# Shaping a nanobody against a thioredoxin-like protein

The surface this nanobody covers is a stretch of β-strand, an adjoining loop and a helix near the target's C-terminus, where hydrophobic side chains lie among charged ones. The target is a thioredoxin-like fold domain-containing protein from a candidate division WOR-3 bacterium.

Target sequence: MISFFVFGKEGCPICKKVYHKIEYFKNSYLPESEITYYDMETVDGLAEGAYRDISEVPTVVLEKDGKELARWIKVPPTYKKLREILGI

Starting nanobody: QVQLQESGGGLVQPGGSLRLSCAASGSISRFNLMGWYRQDPGKGRELVALISRRGVTIYAGSVKGRFTISRDNAKNTVYLEMSSLKPEDTAVYYCNAEPLRASSPDEQFWGQGTQVTVSS

Predicted complex (target, then binder):
């Protein structure tokens, strides 16, 4: 199972743009995958960020079967890169 | 500046084995994905295998079951164990690394390449 996690915060104008970029990719190429936005200024988002050692936003994390394949800090992945590593 | 140095290429008979090494000039814990691509003359580079920071592996379908990628953080080295080699595996093999904190989209670092030739 493929999961995308996008970490952001309220004071980050680019963070939601990154989320929507990844969401569009997911909906276009991997409709069975999951995507979650974590706001690190919430209790749950901070906890998830600490668990994954997230220190900067935006950060995109790609997991397969509960294991991290990759993460991108500040500069999100291109669709070409995502397709390559996912084999699609 | 990140430097990647491949070694271990060479000439081998069909069915043989080779081990490629890619030594990095700095800590590989700072890279997102590392691995191997290969290129035939006149063609683009194709993905062979990648390994994540957490050790999760990705293989091209054509090499799955025959090639094994691994990493040694203490030695800052990534390896490709190639077995059951076929003539179609003949190519220049390039080490590749993607930084965790890219300064531009798709920023990557490449080695100089090492020739693998599978021939009688």
């Amino acid at each position: 199972m493929i999961s995308f996690f996008v970490f952001g915060k309220e004071g980050c104008p680019i963070c939601k743009k990154v989320y929507h970029k990844i969401e569009y990719f997911k909906n276009s190429y991997l409709p069975e995958s999951e995507i979650t936005y974590y706001d690190m200024e919430t209790v749950d988002g901070l906890a998830e960020g600490a668990y994954r050692d997230i220190s900067e936003v935006p950060t995109v994390v790609l997991e397969k079967d509960g294991k991290e394949l990759a993460r991108w800090i500040k500069v999100p992945p291109t669709y070409k890169k995502l397709r390559e590593i996912l084999g699609i | 500046q990140v430097q990647l140095q491949e070694s271990g290429g060479g000439l081998v008979q069909p069915g043989g084995s080779l081990r490629l090494s890619c030594a990095a000039s700095g800590s590989i814990s700072r890279f997102n994905l590392m691995g191997w691509y290969r290129q035939d003359p006149g063609k683009g580079r194709e993905l062979v295998a990648l390994i994540s920071r957490r050790g999760v592996t990705i293989y091209a379908g054509s090499v799955k079951g025959r090639f094994t990628i691994s990493r040694d953080n203490a030695k800052n080295t990534v390896y490709l164990e190639m077995s059951s080699l076929k003539p179609e595996d003949t190519a220049v093999y390039y080490c590749n690394a993607e930084p965790l904190r890219a300064s531009s989209p798709d920023e990557q670092f490449w080695g100089q390449g090492t020739q693998v030739t599978v021939s009688s």

Numbering runs sequentially along each chain and follows no antibody scheme. The binder's CDR1 and CDR2 loops meet target strand residues K67 to R71 and helix residue I85, while CDR3 reaches from target R71 across the loop to K81. All structures and outcomes here are computed, and none has been tested by experiment.

Each variant makes substitutions in the best binder so far, the incumbent, and is compared with it. Substitutions carry forward only when their variant becomes the incumbent.

## 1. L33K

In CDR1, L33 rests against target A70 and I85. Lysine here is expected to give a much weaker binder. No reliable binding arrangement emerges, probably because a charge is poorly accommodated between these nonpolar side chains.

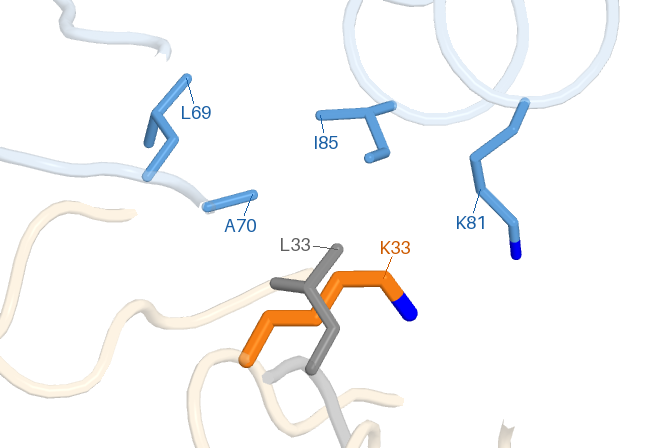
L33K near target L69, A70, K81 and I85, with the old side chain gray, the new one orange and target residues blue. Each close-up shows one of several predicted models, with close polar atoms joined by dashes; the discussion ignores those that don't recur across predictions.

## 2. R101Y

R101 in CDR3 forms a salt bridge with target E56 and leans on target I73. Tyrosine is predicted to be beneficial, and this variant becomes the incumbent. The salt bridge goes while the I73 contact stays, suggesting that a ring against this hydrophobic residue is worth more than the charge pair.

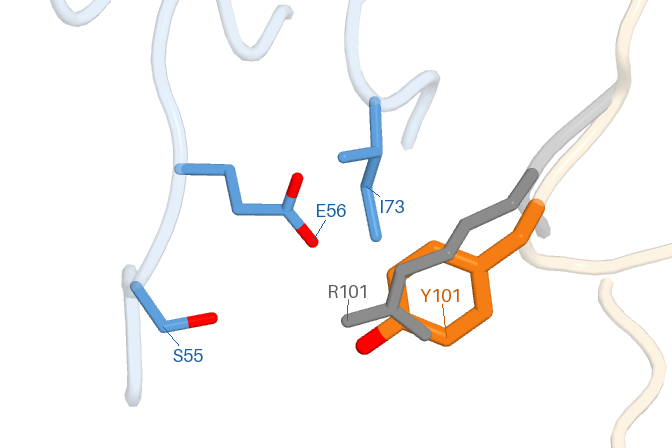
R101Y beside target S55, E56 and I73.

## 3. E98Q

E98 in CDR3 hydrogen-bonds to target W72 and pairs with target K81. Its amide counterpart brings a large predicted loss. The nanobody docks differently, with Q98 just grazing target A47, so the negative charge probably helps set the binder's orientation.

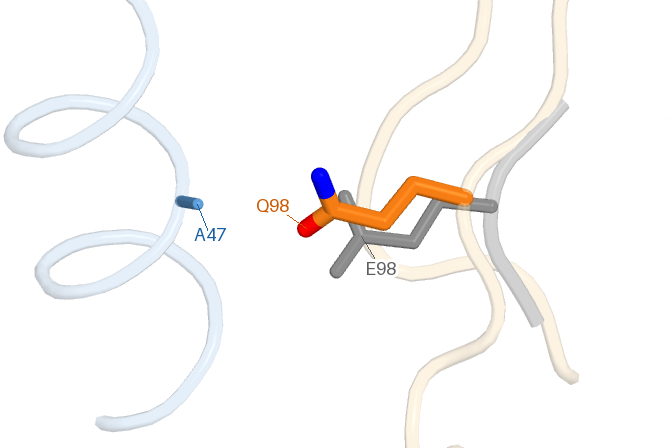
E98Q near target A47, with the earlier binder superimposed on the variant.

## 4. L50V

L50 in CDR2 makes only glancing contact with target I85. Shortening it to valine is predicted to be neutral, and the incumbent stays. V50 has no consistent partner, and binder I58 also loses touch with I85, so these particular contacts seem to contribute little.

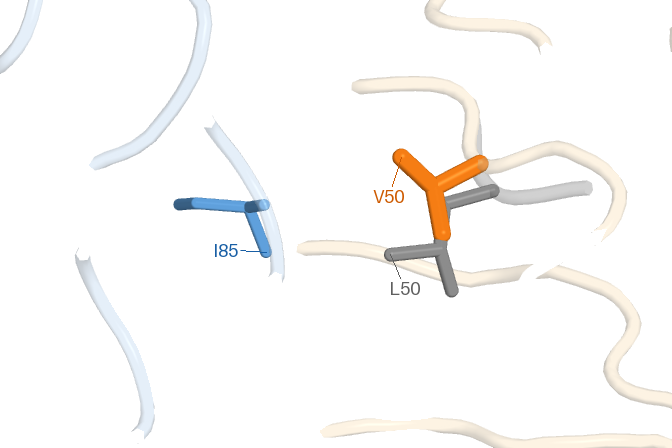
L50V beside target I85.

## 5. Y101W/P105A

These CDR3 residues lie against the target, Y101 on I73 and P105 on V75. The double variant is a far poorer predicted binder. W101 touches target E56 and I73, while A105 only brushes target V75, P76 and T78. Losing proline's packing and rigidity may be costly, but the bulkier ring could equally be responsible.

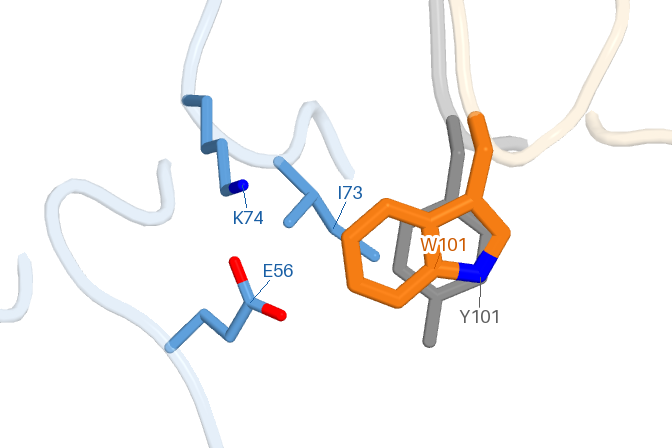
Y101W beside target E56, I73 and K74.

## 6. L100Y

L100 in CDR3 sits against target strand residues R71 and I73. Tyrosine is predicted to be very harmful. The complex cannot be modelled with confidence, perhaps because the long, rigid ring does not fit the space leucine occupies.

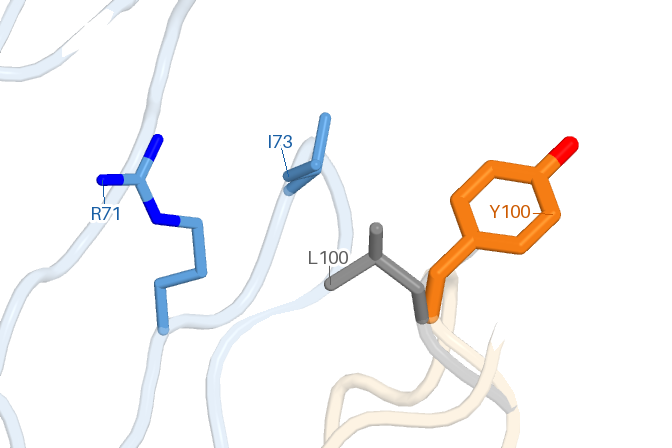
L100Y overlaid on the incumbent's pose, near target R71 and I73.

## 7. V56D

V56 in CDR2 touches target K67 and L69. With aspartate, the nanobody is expected to be a much weaker binder. D56 keeps only K67, binder S52 loses its hydrogen bond to the target E68 backbone, and binder I58 leaves target I85, although framework L47 now meets target E84. A nearby lysine apparently cannot compensate for placing a carboxylate beside hydrophobic L69.

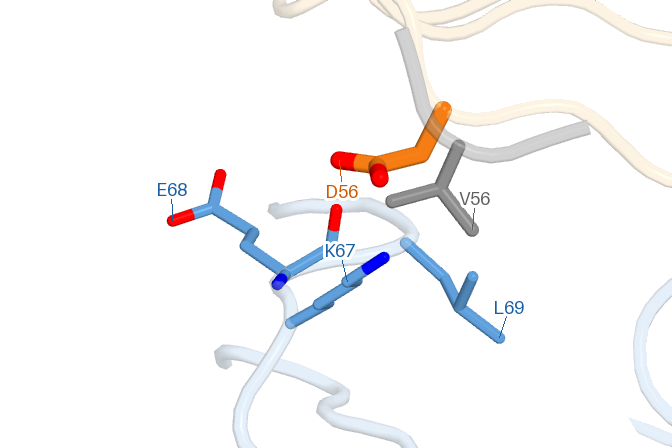
V56D beside target K67, E68 and L69.

## 8. E98D

This substitution shortens E98, the partner of target W72 and K81, while keeping its charge. It is predicted to be strongly deleterious. The K81 salt bridge survives and binder Y101 gains a hydrogen bond to target E56, but the W72 bond disappears, as do the links from binder S52 and D106 to target E68 and T78. Reaching K81 with a shorter side chain may pull the wider interface out of alignment.

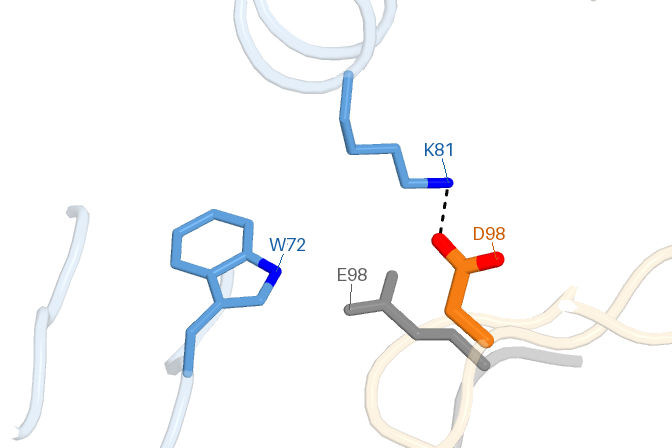
E98D beside target W72 and K81.

## 9. L100V

Here L100, which lies on target R71 and I73, gives way to a smaller aliphatic residue. The result is a large predicted loss, with no dependable placement of the binder. Since tyrosine also fares badly, the site appears to need leucine's particular reach and shape.

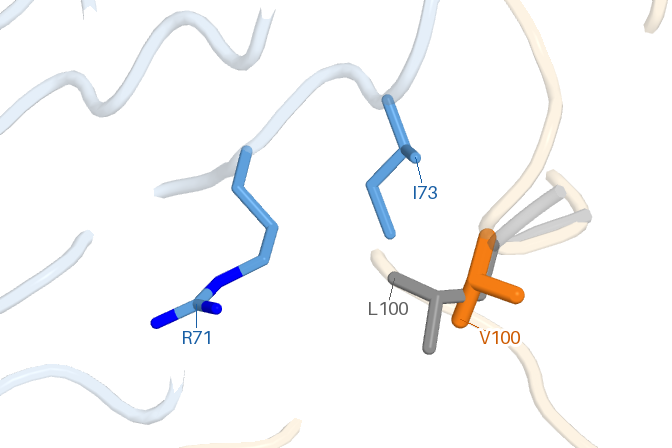
L100V overlaid on the incumbent's pose, near target R71 and I73.

## 10. V56W

Tryptophan replaces the small V56 beside target K67 and L69. This variant is a much poorer predicted binder. W56 contacts target K64 and L69, but binder I58 loses L69 and binder S52 again loses its bond to the target backbone. Taken with V56D, this suggests the position needs a compact nonpolar residue that leaves its neighbours seated.

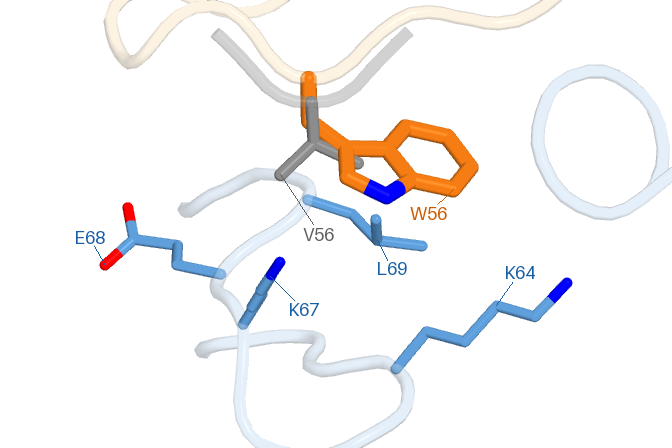
V56W among target K64, K67, E68 and L69.

## 11. D106E

D106 in CDR3 nestles against target loop residue T78 and hydrogen-bonds to it. Lengthening it is predicted to be harmful. E106 retains a hydrogen bond but loses the close packing, probably because the extra methylene spoils the fit.

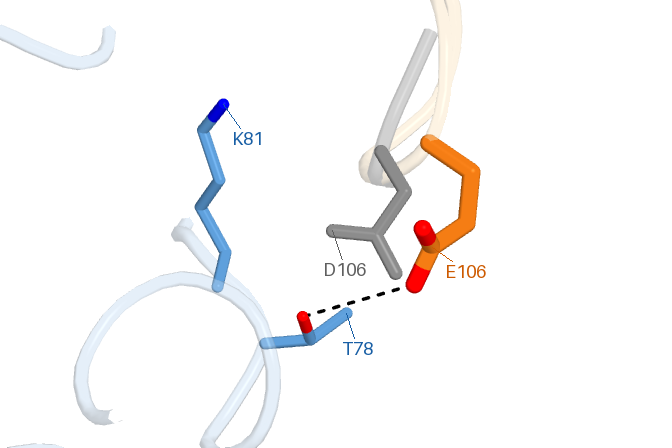
D106E beside target T78 and K81.

## 12. R53Q/E98W

Both residues form salt bridges, CDR2's R53 with target E68 and E98 with target K81. R53 also lies near target R71, and E98 bonds to target W72. Replacing them together is predicted to be highly deleterious. No convincing complex results. The earlier E98 variants make that position a suspect, but the share due to R53Q is unknown.

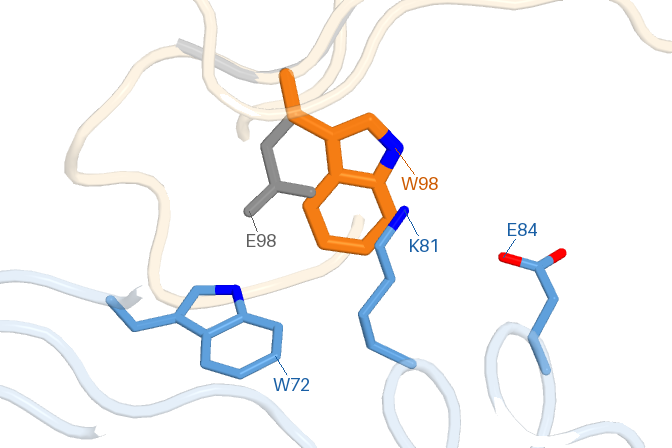
E98W overlaid on the incumbent's pose, near target W72, K81 and E84.

## 13. S104K/Q108E

In CDR3, S104 skims target V75 and Q108 scarcely reaches target K81. The pair yields a predicted gain, and both substitutions enter the incumbent. K104 still only skims V75, whereas E108 forms a salt bridge with K81. Binder E98 meanwhile gives up its hydrogen bond to target W72. The new charge pair is a plausible explanation, though neither substitution is tested alone.

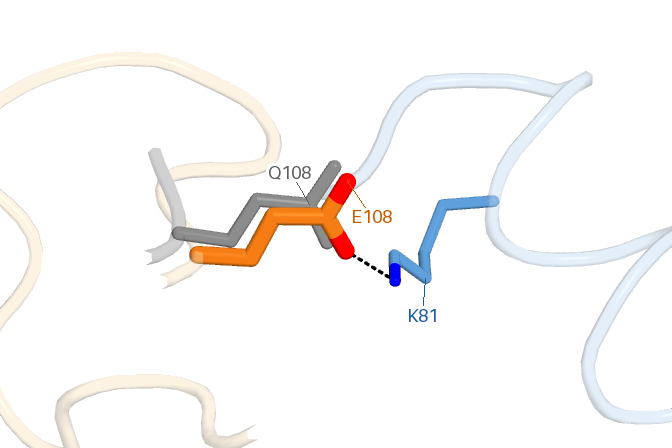
Q108E beside target K81.

## 14. I58Y/K104L

I58 in CDR2 contacts target L69 and I85, while K104 lies at the fringe near target V75. This variant is expected to be a far weaker binder. Its position on the target becomes uncertain. Tyrosine may crowd the hydrophobic patch, although an effect of leucine on CDR3 cannot be excluded.

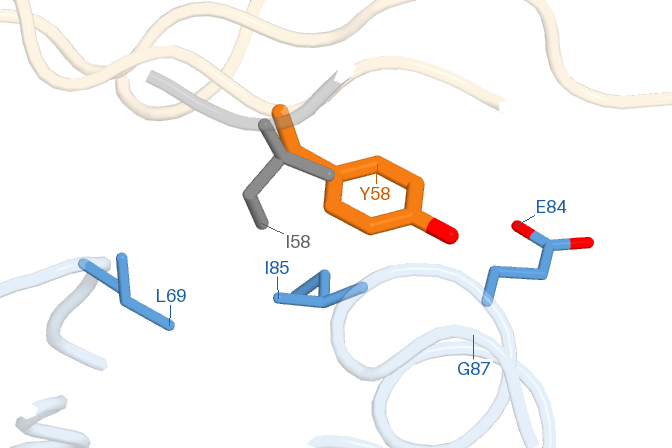
I58Y near target L69, E84, I85 and G87.

## 15. D106Q

In the current incumbent, D106 hydrogen-bonds to both the backbone and side chain of target T78 and presses against T78 and K81. Glutamine makes a poorer predicted binder. Q106 keeps only the side-chain hydrogen bond, and binder E108 loses its K81 salt bridge, although binder E98 regains target W72. A short acid seems better suited to this junction of loop and helix.

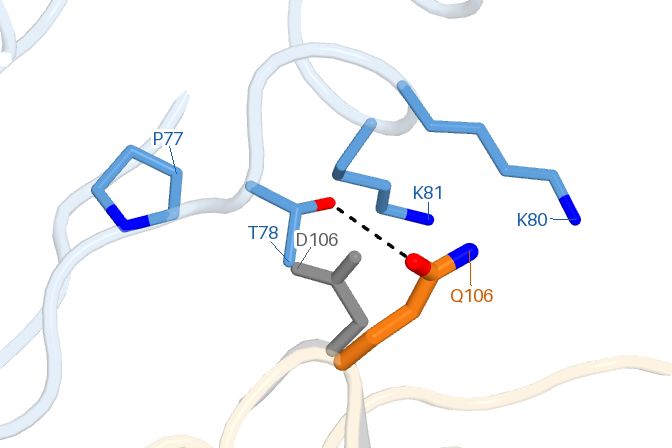
D106Q beside target P77, T78, K80 and K81.

## 16. D106L

Leucine now replaces the same aspartate at target T78 and K81. The predicted loss is large. L106 touches T78 without hydrogen bonding, and binder L50 loses contact with target I85, while the bond from binder E98 to target W72 returns. Glutamate and glutamine each keep a bond to T78 and cost less, which suggests that polar contact matters here.

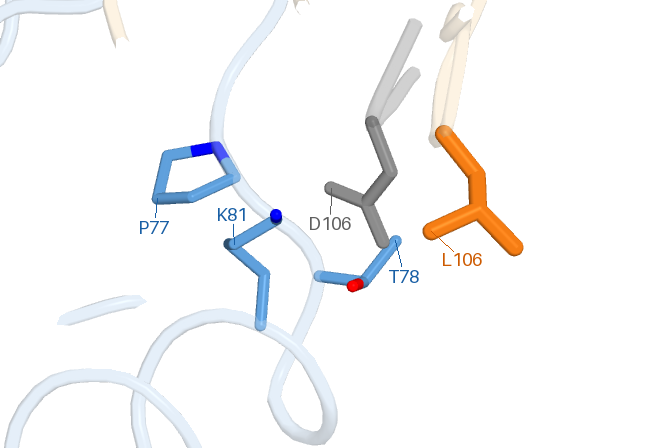
D106L beside target P77, T78 and K81.

## 17. R53L/D106P

R53 pairs with target E68, and D106 engages target T78 and K81. Substituting both is predicted to be very harmful. L53 has no lasting contact and P106 lies on target V75. Binder Y37 gains a bond to target K81 and binder R54 engages target E68 and R71, but CDR1 loses its packing against target A70 and I85. The binder seems to shift off the hydrophobic patch, and either substitution could be the cause.

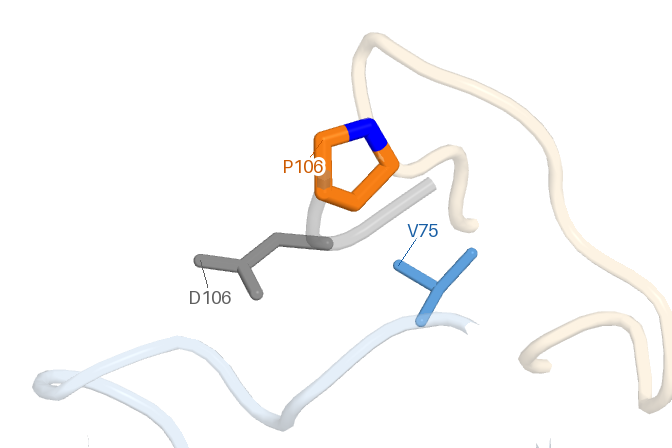
D106P near target V75, with the earlier binder superimposed on the variant.

## 18. N32Q/D106N

N32 in CDR1 touches target A70 and hydrogen-bonds to the target R71 backbone, while D106 holds target T78. These conservative changes give a much poorer predicted binder. Q32 keeps its contacts and adds packing against R71, and binder E98 regains target W72, but N106 hardly reaches T78 and binder L33 loses target I85. The loosened hold on T78 may explain this, though the two substitutions cannot be separated.

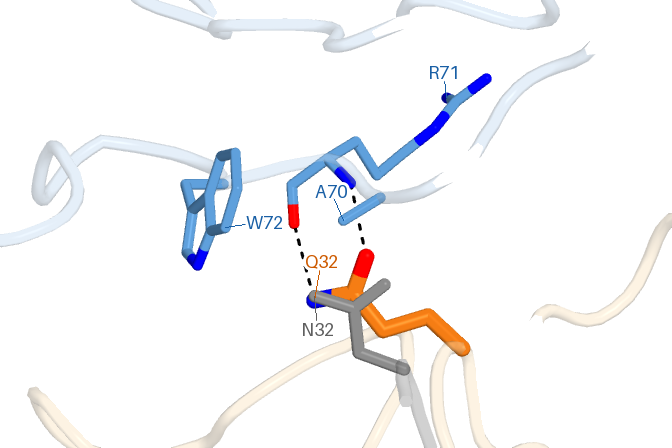
N32Q beside target A70, R71 and W72.

## 19. R54F

R54 in CDR2 places its positive charge close to target R71. Phenylalanine is predicted to be helpful, and the variant becomes the incumbent. F54 lies against target E68, so the gain probably comes from exchanging charge repulsion for a packing contact.

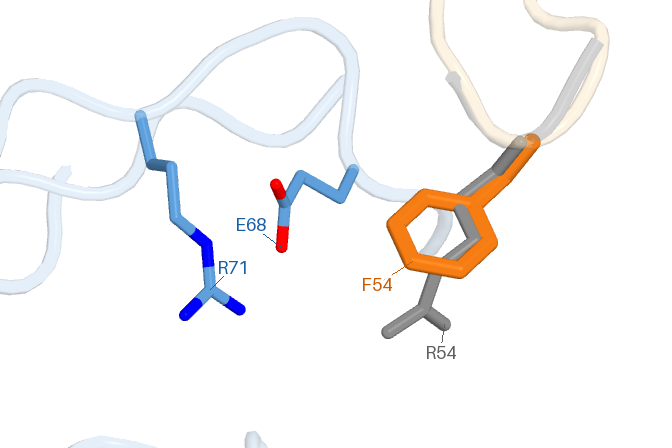
R54F beside target E68 and R71.

## The best design and what the target favors

The best design carries R54F/R101Y/S104K/Q108E. It has a confidently modelled interface and is expected to be a much stronger binder than the starting nanobody.

Final sequence: QVQLQESGGGLVQPGGSLRLSCAASGSISRFNLMGWYRQDPGKGRELVALISRFGVTIYAGSVKGRFTISRDNAKNTVYLEMSSLKPEDTAVYYCNAEPLYASKPDEEFWGQGTQVTVSS

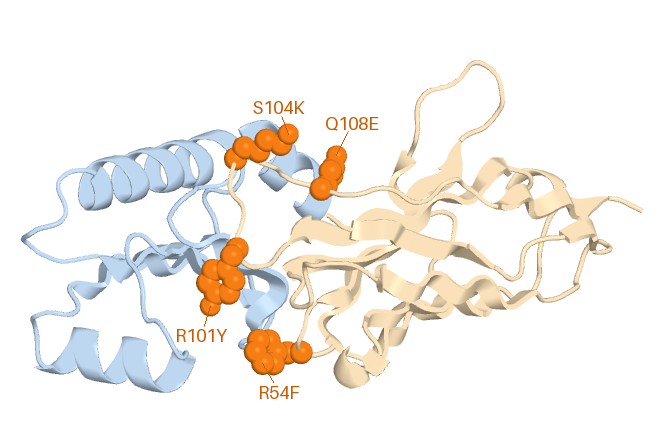
The final complex, with the target pale blue, the binder pale orange and side chains that differ from the start as orange spheres.

The predictions favor closely fitting aliphatic side chains along the target's strand and helix: binder L33 against A70 and I85, V56 against L69, and L100 against R71 and I73. Binder I58 and P105 may belong to this nonpolar core too, though they are changed only alongside other residues. Aromatic rings are preferred to arginine at binder positions 54 and 101, facing target E68 and I73.

On the polar side, the predictions favor acids around target K81 and T78: glutamate at binder position 98, aspartate at 106 and probably glutamate at 108. Hydrogen bonds from binder N32, Y37 and S52 and the R53 salt bridge are present in both the starting and final designs, but their individual worth is untested.

The changes to avoid are those predicted to disturb this fit: charge at binder positions 33 or 56, extra bulk at 56 or 100, a shorter side chain at 100, and a change of length or charge at 98 or 106, where even swapping one acid for the other is a predicted loss.